A nanobody against a putative lumazine-binding protein

The target is a putative lumazine-binding protein from Micromonosporaceae.

Target sequence: MDDRSAILATVRDYWDGWFAGDAERMTGALHPDLVKRGAAIDGTLGKLTGVMTADDMTRWTREGEGIATRPVDTTYEVTVDDVYDQIATVTVRSAIYREYLHLVKTQDGWRILNALYTNVS

Starting nanobody, numbered sequentially along the chain: QVQLVETGGGLVQPGGSLRLSCTASGFTFSSSAMNWVRQAPGKGLEWLSGIDSDGGNTYYVDSVKGRFTISRDNAKNTLYLQMNSLQPDDTAVYFCARAFGGYIGNIEFFQYWGQGTQVTVSS

All structures and effects described here come from computation, not experiment.

Candidate 1. As a result of G101A and Y103F, both in CDR3, predicted affinity decreases. In the starting nanobody, the G101 backbone hydrogen-bonds to target E65, and Y103 to target E63. The mutant cannot be placed reliably on the target, so neither the added methyl nor the missing hydroxyl can be singled out. The starting design remains the current lead.

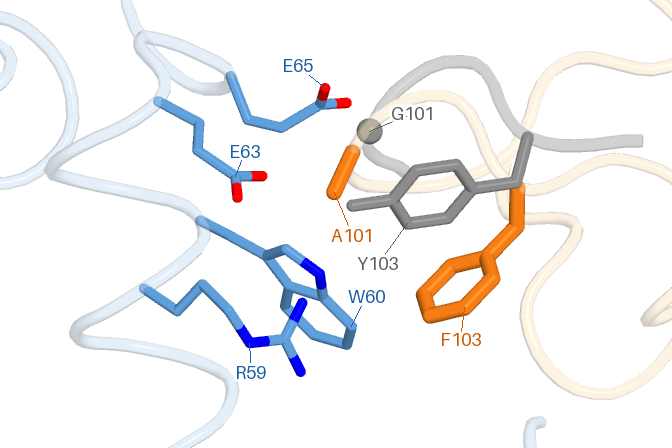
G101A and Y103F near target E63 and E65, with old side chains in gray, new ones in orange and target residues in blue. Dashes in these pictures mark polar contacts in a single prediction; the text counts only contacts that most of the models share.

Candidate 2. The effect of the CDR3 mutations F100I and Q111V on predicted binding is a large improvement. I100 packs against target W18, M52, W60 and E65, as phenylalanine does. V111 gives up glutamine's hydrogen bonds to target Y117 and N119 and only brushes these residues, along with I41, T49 and M52. Compact, branched side chains may suit these largely nonpolar surroundings, though the comparison cannot divide the credit. Both mutations pass into the current lead.

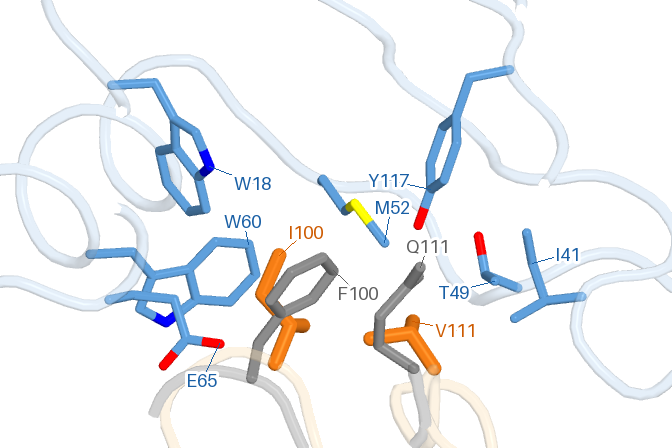
F100I and Q111V among target W18, M52, W60 and Y117.

Candidate 3. With I100L included, the binder is expected to fall far short of the current lead. Leucine still meets target W18, M52, W60 and E65, but binder Y103 no longer rests against target W60. Moving the side chain's branch point outward may disturb the fit of the neighboring loop.

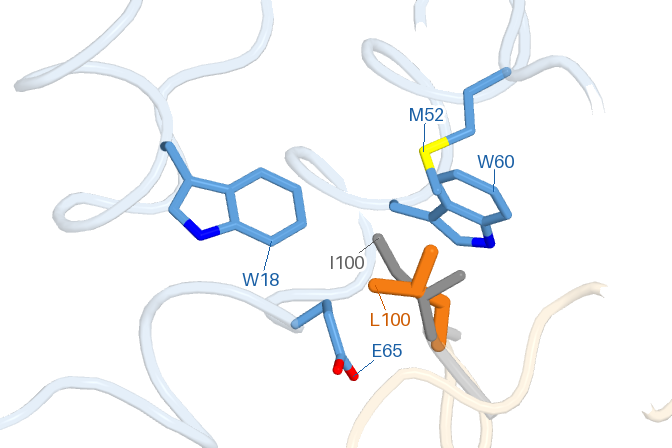
I100L beside target W18, M52, W60 and E65.

Candidate 4. Together, I100R and V111F greatly weaken predicted binding. No dependable arrangement of the complex emerges. Arginine would bring charge to the mostly hydrophobic patch that holds I100, while phenylalanine would add bulk where V111 grazes target I41 and Y117. Either could be responsible.

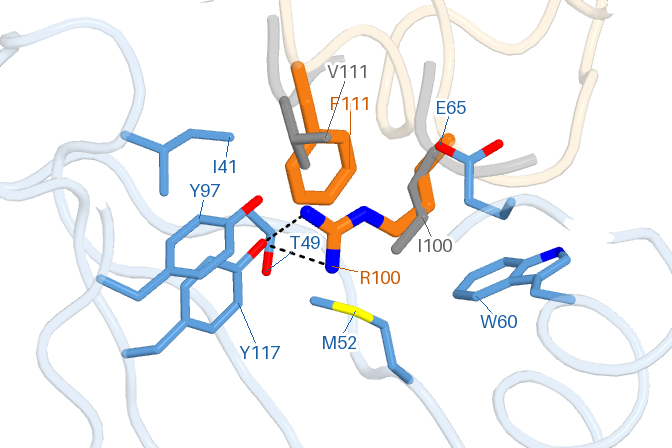
I100R and V111F with target I41, M52, W60, E65 and Y117.

Candidate 5. As a result of N106K, in CDR3, computed affinity increases. Neither asparagine nor lysine makes a lasting contact with the target, so the contacts do not explain the gain. K106 joins I100 and V111 in the current lead.

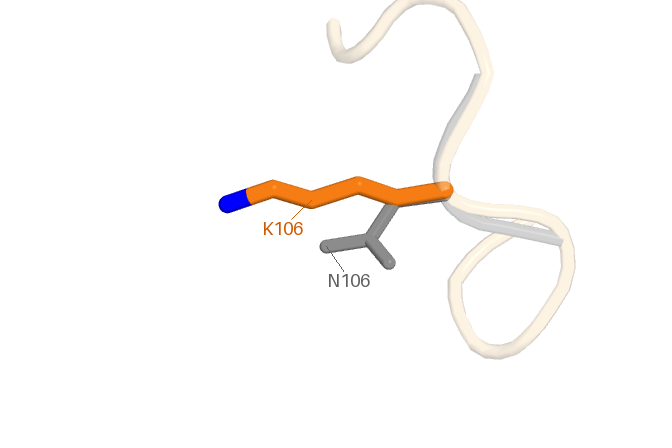
N106K, with no target residue close enough to be drawn.

Candidate 6. The modelled effect of G102R on binding, judged against the current lead, is neutral. This CDR3 glycine has no regular partner, whereas arginine hydrogen-bonds to the backbone of target E63. Elsewhere, binder T28 gains packing against target A68, and binder Q1 loses its packing against target I96. These changes may offset one another, and the mutation is not kept.

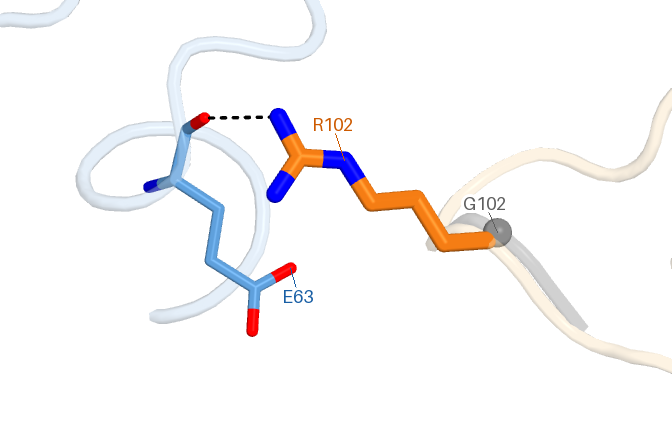
G102R beside target E63.

Candidate 7. As long as I100N and F109Y are included, the binder is predicted to trail the current lead by a wide margin. In the lead, both I100 and F109 lie against target W60, and F109 also covers target G50. The two mutations make this CDR3 surface more polar, a plausible cost, but the mutant's position is too uncertain to assign contacts.

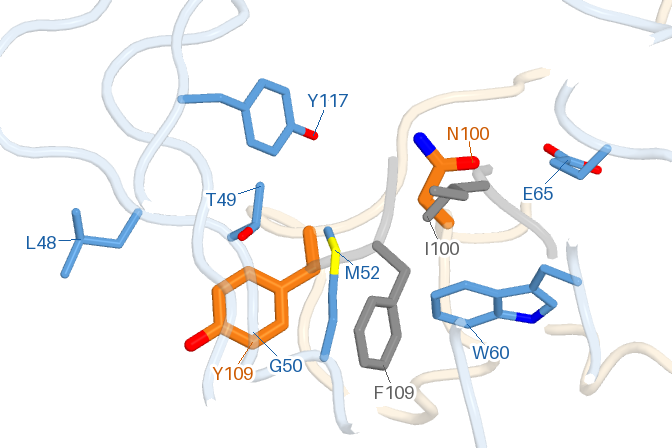
I100N and F109Y near target G50, M52, W60 and E65.

Candidate 8. The combination of T28D and V111Q sharply weakens predicted binding. In CDR1, T28 shares a backbone-to-backbone hydrogen bond with target A68, which aspartate reduces to a glancing contact. Q111 regains its hydrogen bonds to target Y117 and N119 and its packing against Y117. The loss could arise at either site.

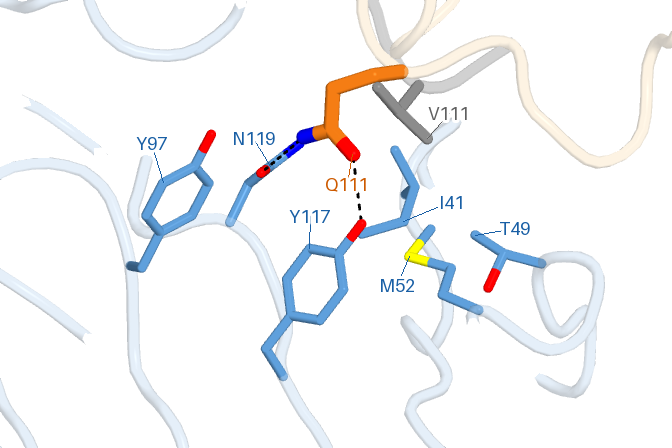
V111Q with target I41, M52, Y117 and N119.

Candidate 9. As a result of I100F and V111Q, computed affinity falls steeply. Both restore starting residues, while K106 stays. F100 meets the same target residues as isoleucine, and Q111 again hydrogen-bonds to target Y117 and N119. The preference for the isoleucine and valine pair therefore persists alongside the lysine.

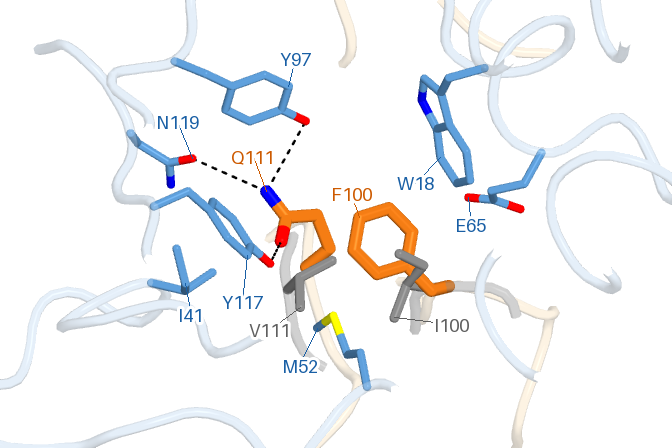
I100F and V111Q among target W18, M52, Y117 and N119.

Candidate 10. The effect of A99N and I100W on predicted binding is a large reduction. In the lead, A99 just reaches target E65, next to the packed I100. Enlarging both CDR3 residues may overfill the space around target W18 and W60, although there is no trustworthy model of the complex to confirm it.

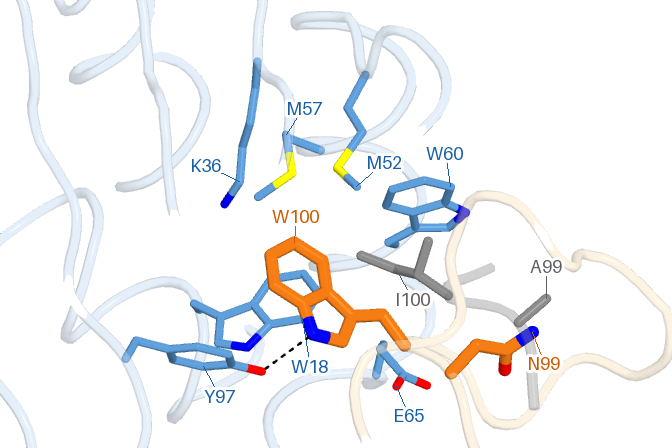
A99N and I100W near target W18, M52, W60 and E65.

Candidate 11. With G101Y included, the binder is expected to bind far more weakly than the current lead. G101 skims target W60 and E65, whereas the tyrosine variant finds no convincing placement. The loop may need glycine's small size or backbone freedom here, a reading that also fits the alanine in candidate 1.

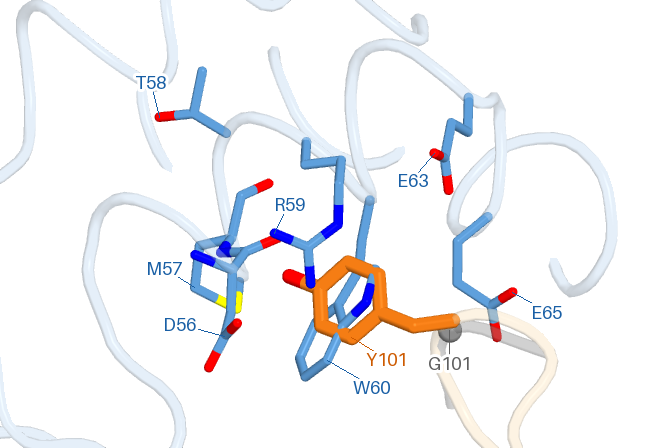
G101Y laid onto the earlier design's pose, near target R59, W60, E63 and E65.

Candidate 12. V111Q alone greatly weakens predicted binding to the target. Glutamine replaces valine's light contacts with hydrogen bonds to target Y117 and N119 and packing against Y117, while binder I100 loses its packing against target M52. The new bonds may not repay the cost of stripping water from the amide and unsettling nearby packing. This mutation could by itself account for much of the loss in candidates 8 and 9.

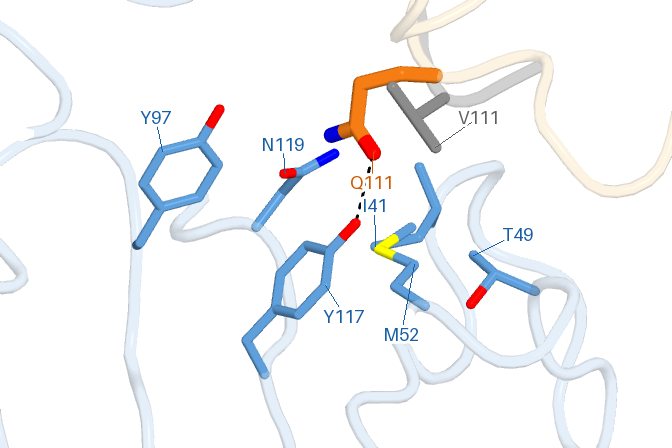
V111Q beside target T49, M52, Y117 and N119.

Candidate 13. As a result of I100K, predicted affinity drops sharply. Isoleucine's packing against target W18, M52, W60 and E65 gives way to an ill-defined complex. Although E65 offers an opposite charge, the patch appears too hydrophobic for lysine, in keeping with the arginine in candidate 4.

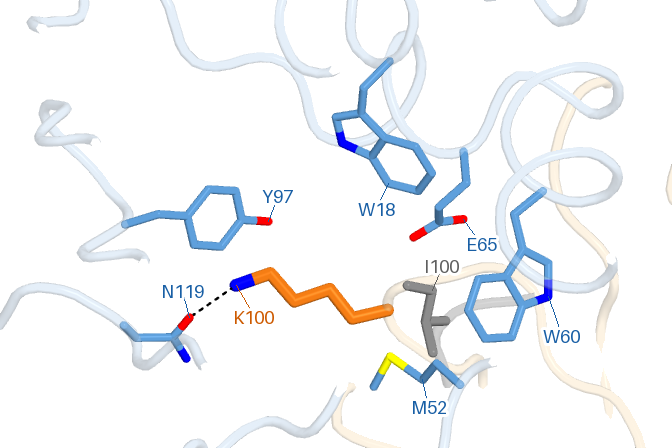
I100K with target W18, M52, W60 and E65.

Candidate 14. Judged against the current lead, I100F with K106D brings a large reduction in modelled binding. F100 keeps isoleucine's partners, and the binder's G101 backbone gains a hydrogen bond to target E65. D106, like lysine, has no persistent contact with the target. The contacts do not reveal whether the ring or the reversed charge causes the loss.

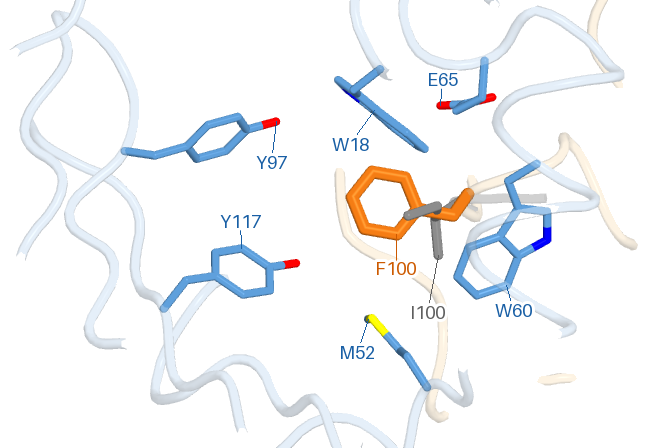
I100F beside target W18, M52, W60 and E65.

Candidate 15. As long as it carries I100L and Y103L, the binder is predicted to lag far behind the current lead. L100 retains isoleucine's partners. In the lead, Y103 hydrogen-bonds to target R59 and lies against target W60, and L103 does neither. Binder Q1 also loses its packing against target I96. Removing the tyrosine plausibly hurts, but I100L is already unfavorable alone.

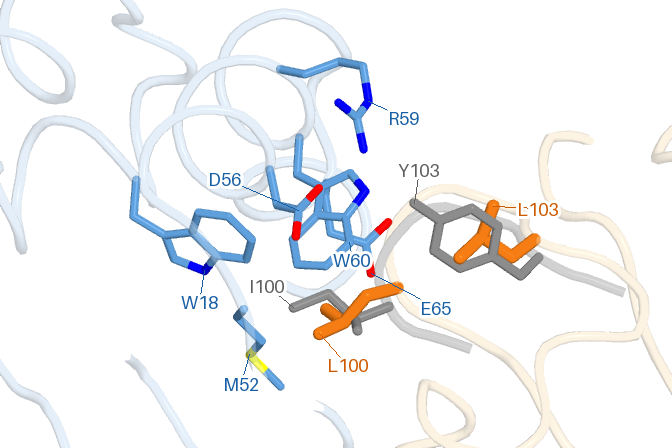
I100L and Y103L near target W18, M52, R59 and W60.

Candidate 16. I100L together with E108D weakens predicted binding. Leucine again occupies isoleucine's patch. Further along CDR3, D108 preserves the backbone-to-backbone hydrogen bond with target G50, but the shorter residue no longer packs against it. Its contribution cannot be separated from that of leucine.

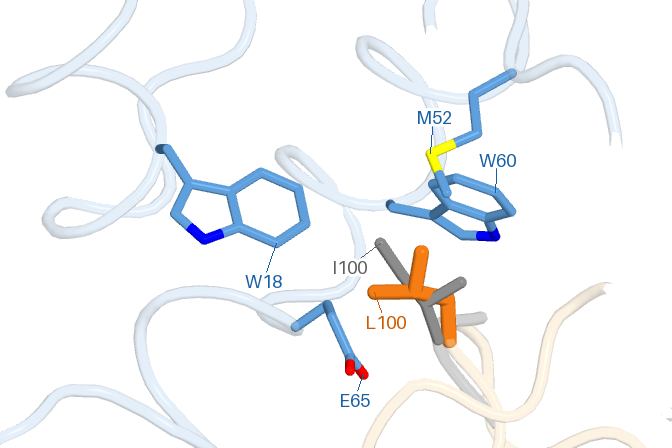
I100L among target W18, M52, W60 and E65.

Candidate 17. As a result of I100L alone, now in the presence of K106, computed affinity decreases. The loss is clear, though smaller than in candidate 3. Both isomers touch target W18, M52, W60 and E65, so the contacts leave the difference unexplained, and a finer preference of shape may be at work. The current lead stands.

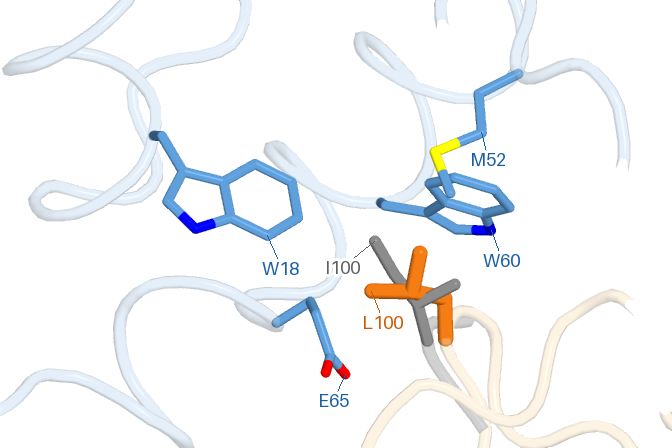
I100L with target W18, M52, W60 and E65.

The best design overall is candidate 5, which carries F100I, N106K and Q111V. It is predicted to bind far better than the starting nanobody, with moderate confidence in the modelled interface.

Final sequence: QVQLVETGGGLVQPGGSLRLSCTASGFTFSSSAMNWVRQAPGKGLEWLSGIDSDGGNTYYVDSVKGRFTISRDNAKNTLYLQMNSLQPDDTAVYFCARAIGGYIGKIEFFVYWGQGTQVTVSS

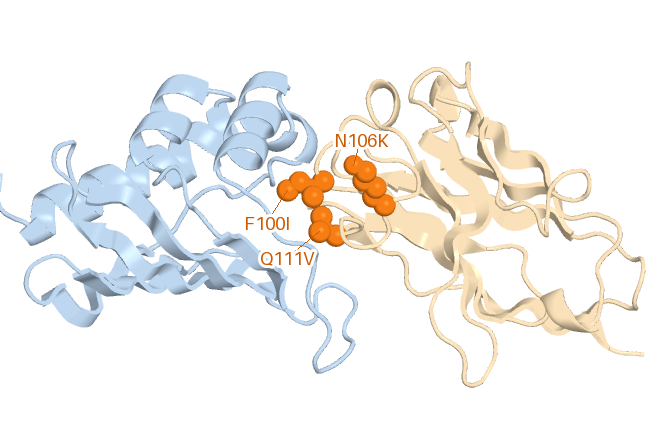
The whole final complex, with the target in pale blue, the binder in pale orange and the side chains that differ from the start as orange spheres.

The predictions favor a binder whose CDR3 presents compact, nonpolar side chains at positions 100 and 111. Isoleucine is preferred at 100, against target W18, M52, W60 and E65, where even leucine falls short. Valine is preferred at 111, near target Y117 and N119, although glutamine can hydrogen-bond there. Glycine is favored at 101, and lysine over asparagine at 106, the latter without an evident structural reason.

Around these positions, binder R98 forms a salt bridge with target E65, Y103 engages target R59 and W60, E108 pairs with the backbone of target G50, and F109 covers target G50 and W60. Binder T28 hydrogen-bonds to target A68, while V2, F27 and Y112 gather on target T69, and Q1 and W113 meet target I96 and D42, respectively. None of these supporting residues is tested alone, so the case for keeping them rests mainly on their modelled contacts.

The predictions disfavor leucine or lysine at 100, tyrosine at 101 and glutamine at 111. Aromatic residues, arginine and asparagine at 100 also fare poorly, though only ever tested alongside a second mutation. On this surface, the predictions appear to reward nonpolar fit more than additional hydrogen bonds.